# Fitting a minibinder to a Suessiales E3 ubiquitin-protein ligase

This site poses a problem of mixed chemistry: arginines, lysines and a glutamate lie among aromatic rings, aliphatic side chains and exposed backbone. A binder has to cover nonpolar surface while compensating the polar groups it takes away from water. The target is an E3 ubiquitin-protein ligase from Suessiales, possibly a single domain of it.

Target sequence: MVPMEELPELPESLKDGCPPSVLDEITQFPFIDLPDAYLDLVKDVRKKPCTACRKFPAEPALCLLCGEIVCLGSRACRGQNEREGQCTEHARRCASGQGLFLLPYLAQILAVSAPDCCLWDCPYVDRNGELNPHLKRPCMMHFRLDQQRLASLRQTFTRSSIRREIFLYNEKTGQYIPQAL

The starting design is a helical minibinder of 92 residues: DEEDEDIFLAFFDDDQMEAEMDNKLFVIEELLEELDDAEGEYKEEVREIVKPYREFLDDHEDGGPDKDELKIEYKKVSKVYQKVQDKLQEEQ

Backbone model:
């Protein structure tokens, strides 16, 4: 397969809102190191409590930018006000209101542009390079990190496209995903 | 009990909820394997407790469980998960 970078570098400085600098266009935004095997990721995450409430979350969210674990959509673990969840609160603190969280027990990405968010496909795939759309319950223990999917995720975040992508997702689905996560 | 329901459950469709429950059952087994070998009797007790939840998922694989039934069973599995996690922490 021909690499995605066959296209010329997009002039990211021409985007409205939060245009990246020329330096940002040259360097990718640093994510934490992710293990190749999804099973190893799950083993690491389950050993860490939520940094806010210090309890082991029923549904953990792993921040890809700093590696902290927070609770996803927990009624008992709210942000500074009870209408905001820890993923929204963390995104405000960690990355100026934007965030990417890997949800280890769901095998999906939560994309945040506070106060809005949506779910994206995970960069981990089965041994055939697929998310197994023909199987009802894919077995995450066999998932491996797909570097091309990871690179695409980094590019989307680096281009500050999260807000646009969340808007498009919400328009397509008609679903409002509130800041309560 | 419904007032204690975590907010994230409202955003999962049926396929995501089934996958989430199956993945949580897998995590429970991984936690059991980390418990001290001396806890063999406890490990087998938990495996017997979770067996009906695995059978529930398998029995409805072609048609899928009713959303309300799935949510109820997920909450039960989540309680087992938390108990095993607490026990593992006591060993540390």
């Amino acid at each position: 397969m021909v690499p995605m970078e066959e296209l010329p570098e997009l002039p990211e400085s021409l985007k409205d809102g939060c245009p990246p600098s020329v330096l940002d266009e040259i360097t990718q935004f640093p994510f934490i190191d992710l293990p190749d095997a999804y099973l190893d990721l799950v083993k690491d995450v389950r050993k860490k409590p939520c940094t806010a409430c210090r309890k082991f979350p029923a549904e953990p969210a792993l921040c890809l930018l700093c590696g902290e674990i927070v609770c996803l959509g927990s009624r008992a673990c709210r942000g500074q006000n009870e209408r905001e969840g820890q993923c929204t609160e963390h995104a405000r603190r960690c990355a100026s209101g934007q965030g990417l969280f890997l949800l280890p027990y769901l095998a999906q990405i939560l994309a945040v542009s506070a106060p809005d968010c949506c779910l994206w496909d995970c960069p981990y795939v089965d041994r055939n390079g697929e998310l197994n759309p023909h199987l009802k319950r894919p077995c995450m223990m066999h998932f491996r990190l797909d570097q091309q999917r990871l690179a695409s995720l980094r590019q989307t975040f680096t281009r500050s496209s999260i807000r646009r992508e969340i808007f498009l997702y919400n328009e397509k689905t008609g679903q409002y995903i509130p800041q309560a996560l | 009990d419904e007032e204690d329901e975590d907010i994230f459950l409202a955003f999962f469709d049926d396929d995501q909820m089934e996958a989430e429950m199956d993945n949580k059952l897998f995590v429970i087994e991984e936690l059991l394997e980390e418990l001290d070998d001396a806890e063999g009797e406890y490990k087998e007790e938990v495996r017997e407790i979770v067996k009906p939840y695995r059978e529930f998922l398998d029995d409805h694989e072609d048609g899928g469980p009713d959303k309300d039934e799935l949510k109820i069973e997920y909450k039960k599995v989540s309680k087992v998960y938390q108990k095993v996690q607490d026990k593992l922490q006591e060993e540390q």

All structures and binding effects described here come from calculation, not experiment. Each mutant is made from, and compared with, the best design so far, called the incumbent.

## Helix 2 and the N-terminal segment

Mutant 1, L31->M in the binder's helix 2, is predicted to stabilize the complex. Leucine and methionine both rest against target R46, and binder E20 picks up a contact with target L106. The more flexible methionine may fit better along the arginine's aliphatic stem, though the contacts alone do not establish this. The mutant becomes the incumbent.

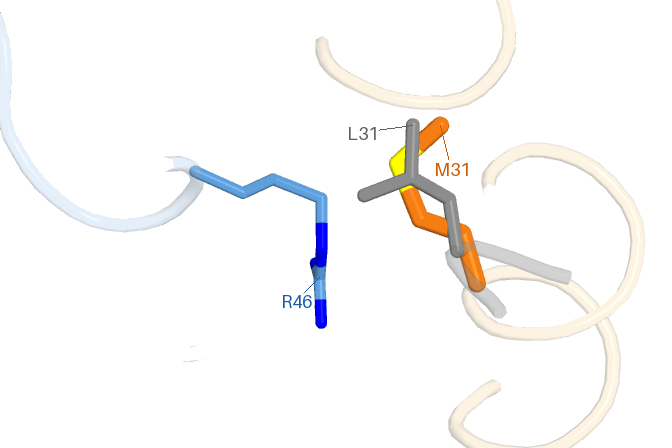
L31->M beside target R46, with the old side chain in gray, the new one in orange and the target in blue. The close-ups each come from a single predicted structure, whose polar contacts are dashed; the text counts only contacts that most of the models share.

Mutant 2, E5->A/F8->L, leaves predicted stability about unchanged and is set aside. Binder loop position 5 loses its backbone hydrogen bond to target R75. In helix 1, leucine keeps the contact with target L72 but gives up those F8 makes with E59 and G73, and nearby backbone hydrogen bonds lapse. A new salt bridge from binder E3 to target R75 may help compensate.

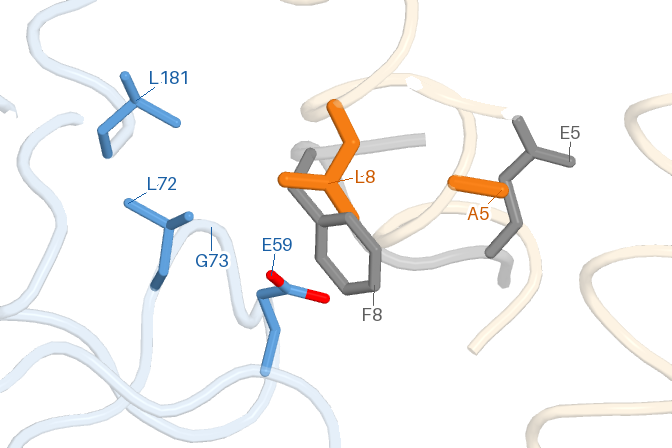
E5->A/F8->L, with target E59, L72, G73 and L181.

For mutant 3, E30->D/Q82->S, the calculation shows no real preference, so the incumbent stays. The shorter acid in helix 2 leaves target L39, but keeps the salt bridge to K43 and adds one to R46, perhaps an even trade. In helix 4, serine loses only a glancing contact with target F56.

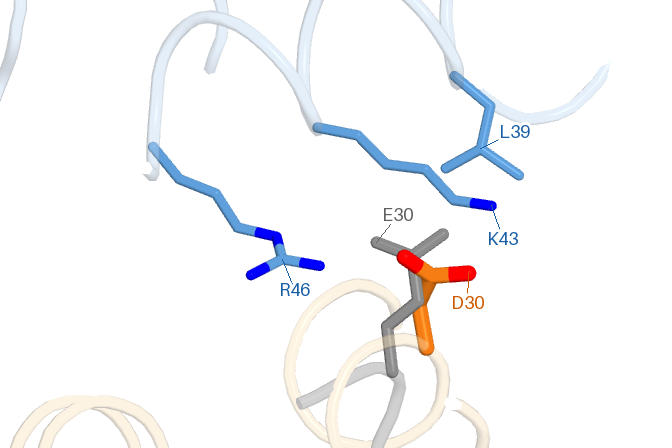
E30->D, with target L39, K43 and R46.

Mutant 4, K24->L, is strongly disfavored by the calculation. In the incumbent, this helix 2 lysine lies against target Y105 and hydrogen-bonds to the backbone of target A58. A leucine side chain cannot make that bond, which may explain the loss, but the mutant cannot be placed reliably enough to read its contacts.

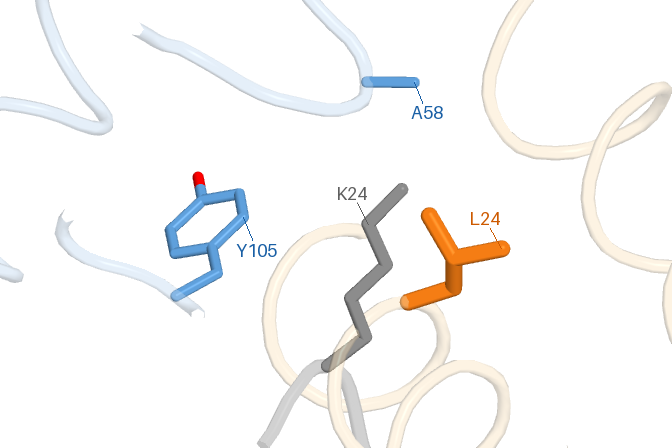
K24->L, with target A58 and Y105.

Mutant 5, V27->E/Q85->E, brings a large predicted loss. Binder V27 sits at the edge of target V42, R46 and Y105, while Q85 in helix 4 touches target F56 and hydrogen-bonds to the R46 backbone. No trustworthy binding geometry emerges for the mutant. Burying a charge at 27 or removing a hydrogen-bond donor at 85 could be responsible, and the two cannot be separated.

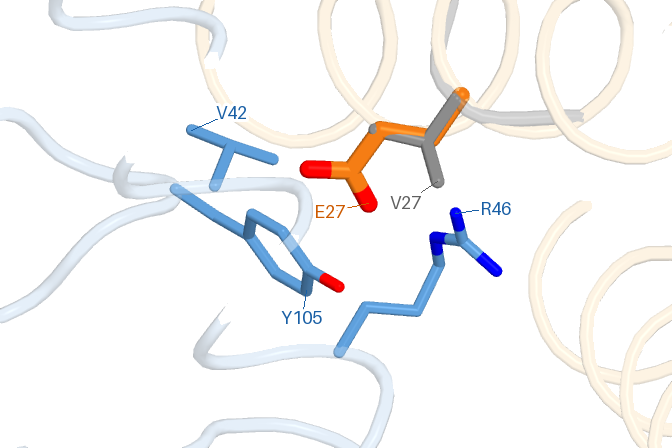
V27->E laid onto the incumbent's pose, with target V42, R46 and Y105.

## Helix 1 and the target's C-terminal tail

Mutant 6, F11->V, is computed to be roughly neutral and is not kept. Valine still reaches target I177 and L181, although it loses P178, and binder F12 gains a contact with target L72. A smaller hydrophobic side chain appears to suffice here.

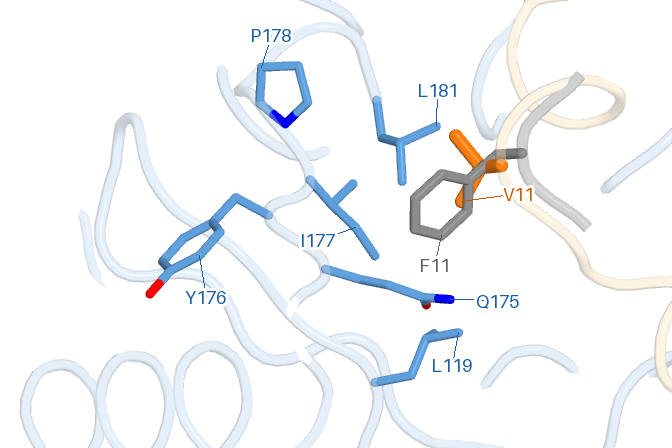
F11->V, with target L119, I177, P178, L181 and neighboring residues.

## The basic patches around target K43 and R137

Mutant 7, E30->Y, is predicted to destabilize the complex. Tyrosine lies against target L39 and K43, but the salt bridge to K43 is gone. Neither the ring's contacts nor a new hydrogen bond from binder Q85 to target R46 seems to make up for the missing charge.

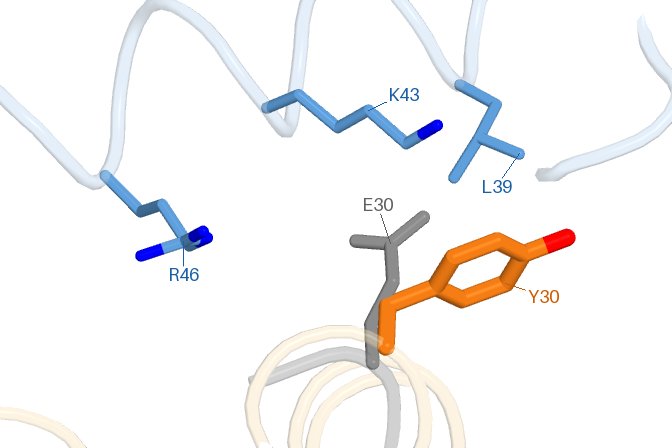
E30->Y, with target L39, K43 and R46.

Mutant 8, D58->S in helix 3, gives neither a predicted gain nor a loss, and the incumbent stands. The salt bridge to target R137 dwindles to a faint contact. That pair may be worth little because water competes well for both charges.

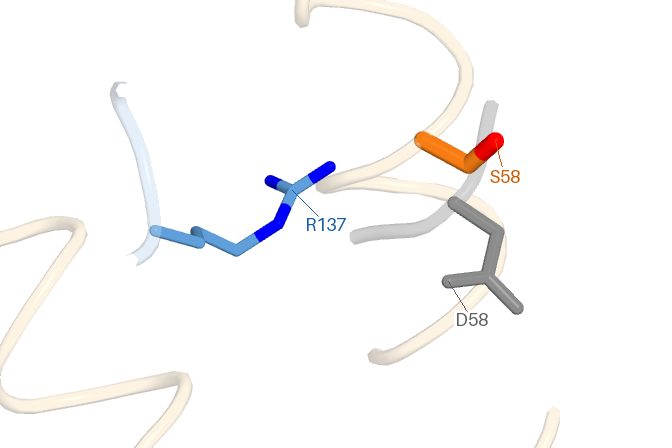
D58->S beside target R137.

Mutant 9, E30->R, is computed to be highly unfavorable. Its placement on the target is too uncertain to interpret, but the replacement puts a positive charge where glutamate pairs with target K43, close to R46, so repulsion is a likely cause. The series at position 30 follows charge: another acid is tolerated, a neutral ring costs something, and a base costs much more.

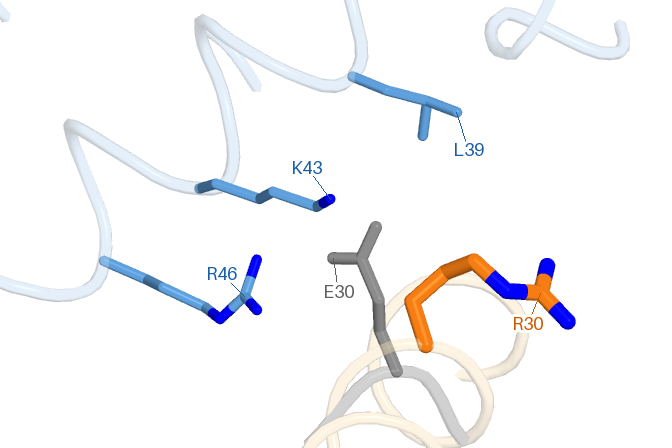
E30->R, with target L39, K43 and R46.

Mutant 10, D22->M/Q85->N, is favored by the calculation and becomes the incumbent. Methionine in helix 2 stays against target R137 without aspartate's salt bridge. Asparagine keeps the hydrogen bond to the target R46 backbone but leaves F56. Elsewhere, target E59 gains a salt bridge from binder K24 and a hydrogen bond from binder Y74, while binder Q82 meets target A58. The benefit may come from this wider adjustment, and neither replacement can take the credit alone.

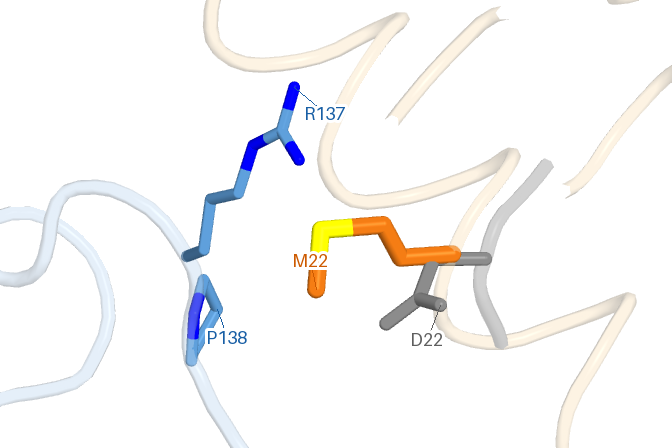
D22->M, with target R137 and P138.

With mutant 11, E61->P/Y74->L, computed stability hardly moves, and neither replacement is carried forward. Proline removes the binder loop's contact with target R137, and leucine in helix 4 removes the recently gained hydrogen bond to target E59. Both interactions look dispensable, although new contacts, such as binder Y81 with target A58, may mask a cost.

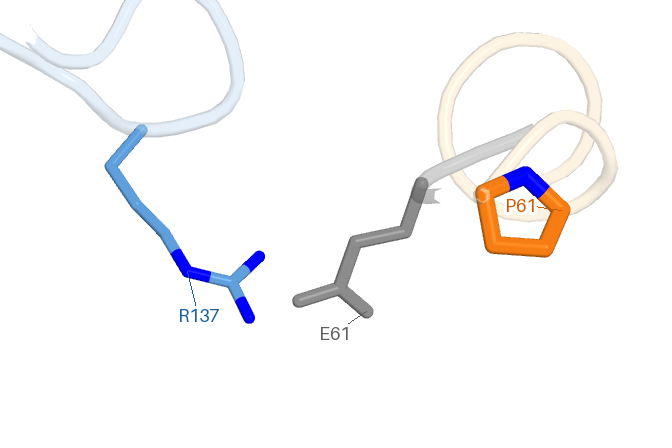
E61->P beside target R137.

## Around target Y105 and F56

Mutant 12, F12->Q/N23->D, is predicted to destabilize the complex severely. Glutamine in the binder loop still touches target L106. Aspartate in helix 2 contacts target M140 and M141 but lacks asparagine's hydrogen bond to the Y105 backbone, and binder D6 and F8 lose their bonds to target R75 and G73. Exchanging an amide donor for a charge near backbone is plausibly costly, but losing the aromatic ring may matter too.

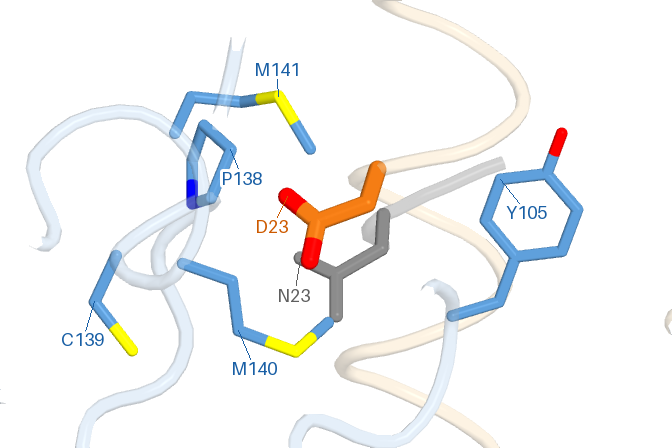
N23->D, with target Y105, P138, C139, M140 and M141.

The calculation is essentially indifferent to mutant 13, D86->V, which is not kept. This helix 4 aspartate only grazes target F56, and valine finds no lasting partner, as expected of a position at the rim.

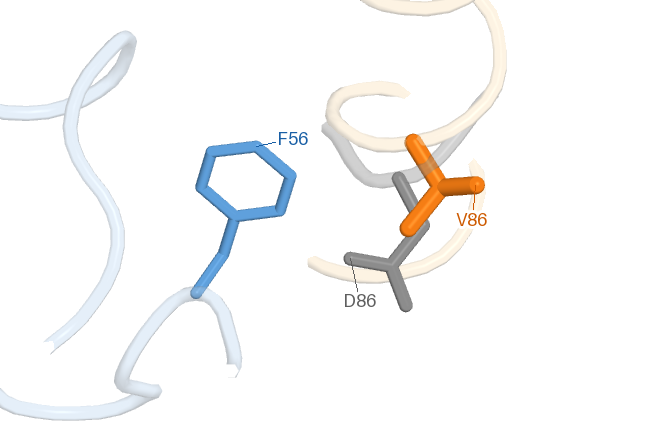
D86->V near target F56.

Mutant 14, Q82->Y, gives a predicted loss. Tyrosine keeps the contact with target A58 and even adds a hydrogen bond to its backbone. However, binder K24 loses its salt bridge to target E59, and binder F11 leaves target I177 and L181. The bulky ring may gain its local bond at the expense of the fit elsewhere.

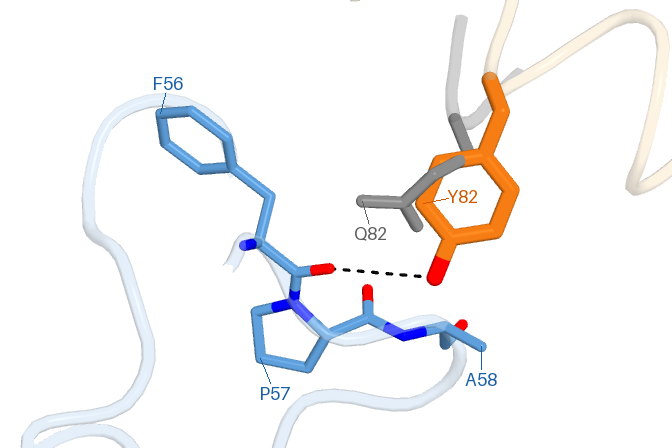
Q82->Y, with target F56, P57 and A58.

Mutant 15, N85->V, is disfavored by the calculation. Valine touches target F56 but cannot hydrogen-bond to the R46 backbone, and binder F11, Q82 and Q89 lose contacts with target L181, A58 and K47, respectively. An amide that bonds to backbone seems more useful here than added nonpolar contact.

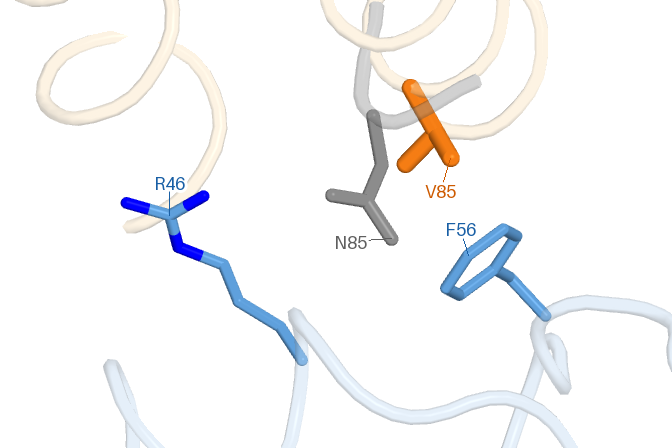
N85->V, with target R46 and F56.

Mutant 16, E61->Y/Y81->L, is computed to be unfavorable. The new loop tyrosine only skims target K136 and R137. Leucine in helix 4 stays against target Y105 but loses the hydrogen bond to it, and bonds from binder D6, F8 and E20 to the target backbone also lapse. Since position 61 tolerates proline in mutant 11, suspicion falls on position 81, though no mutant isolates it.

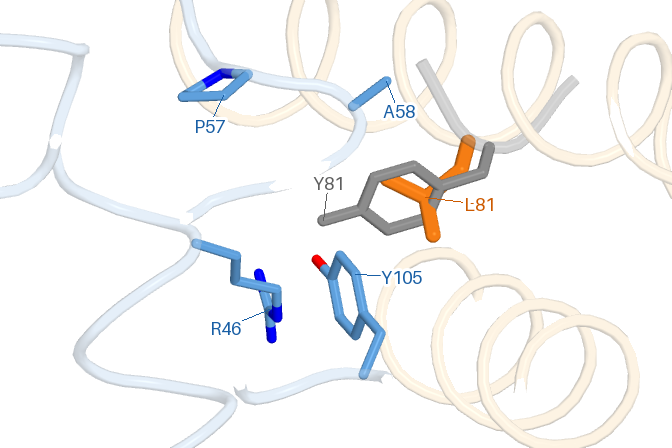
Y81->L, with target R46, P57, A58 and Y105.

## Helix 2 opposite target R46 and E59

A predicted loss follows from mutant 17, E34->K. Glutamate forms a salt bridge with target R46, whereas lysine sets a positive charge beside it. Binder F11 also loses its contact with target L181. As at position 30, turning attraction into repulsion is the likely explanation.

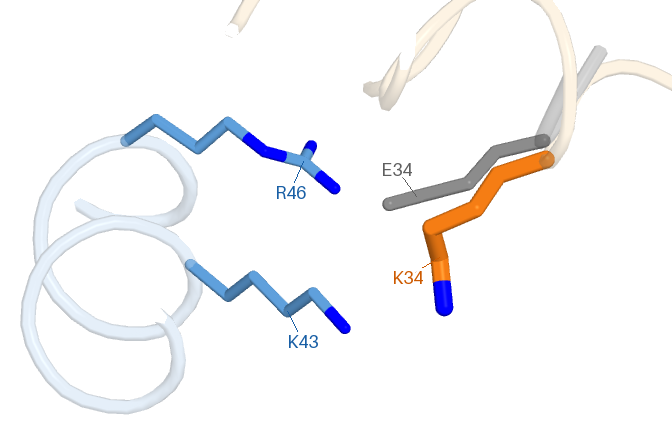
E34->K, with target K43 and R46.

Mutant 18, E20->I, yields a predicted gain and becomes the incumbent. Glutamate contacts target Y105 and L106 and hydrogen-bonds to the L106 backbone, but sits close to the like charge of target E59. Isoleucine gives up the bond, keeps both contacts and also rests against E59. Target A58 exchanges binder Q82 for F8 as a neighbor. Relief of repulsion and a better nonpolar fit probably outweigh the lost bond.

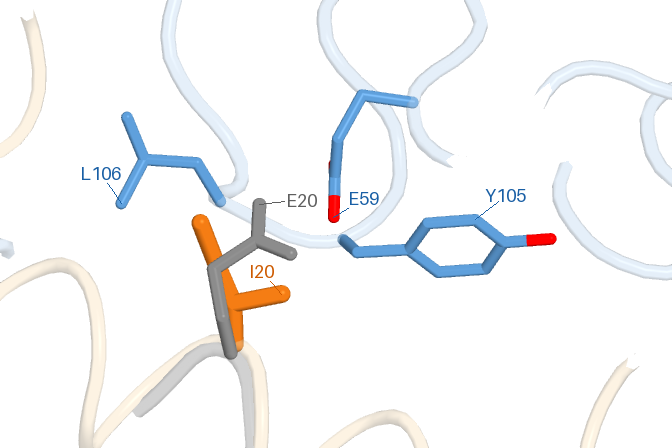
E20->I, with target E59, Y105 and L106.

## The whole interface

The best design overall carries E20->I/D22->M/L31->M/Q85->N. The calculation strongly favors it over the start, and its interface is predicted with confidence.

Final sequence: DEEDEDIFLAFFDDDQMEAIMMNKLFVIEEMLEELDDAEGEYKEEVREIVKPYREFLDDHEDGGPDKDELKIEYKKVSKVYQKVNDKLQEEQ

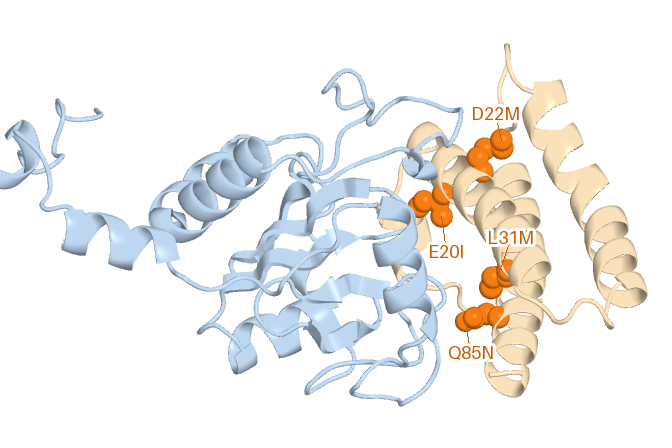
The final complex, with the target in pale blue, the binder in pale orange and the side chains that differ from the start as orange spheres.

The predictions favor a binder whose helix 2 matches the changing chemistry along the target. Position 20 does better with nonpolar isoleucine than with an acid beside target E59, Y105 and L106. Position 24 prefers lysine, which reaches the target A58 backbone and E59. Facing target K43 and R46, the preference is for methionine at 31 and acids at 30 and 34, even though E30 retains only its contact with target L39 in the final model.

In helix 4, the calculation favors an amide at 85, bonded to the target backbone, and glutamine over a bulky ring at 82. Binder F12, M22, N23, V27 and Y81 are worth keeping, although their evidence comes only from paired replacements. Positions 5, 8, 11, 58, 61, 74 and 86 each tolerate a replacement with little predicted effect.

The predictions argue against positive charge at binder positions 30 and 34, and against removing the side-chain donors at 24, 85 and probably 23. They also favor judging a replacement by the whole interface, since a new hydrogen bond can accompany a loss and a surrendered one a gain.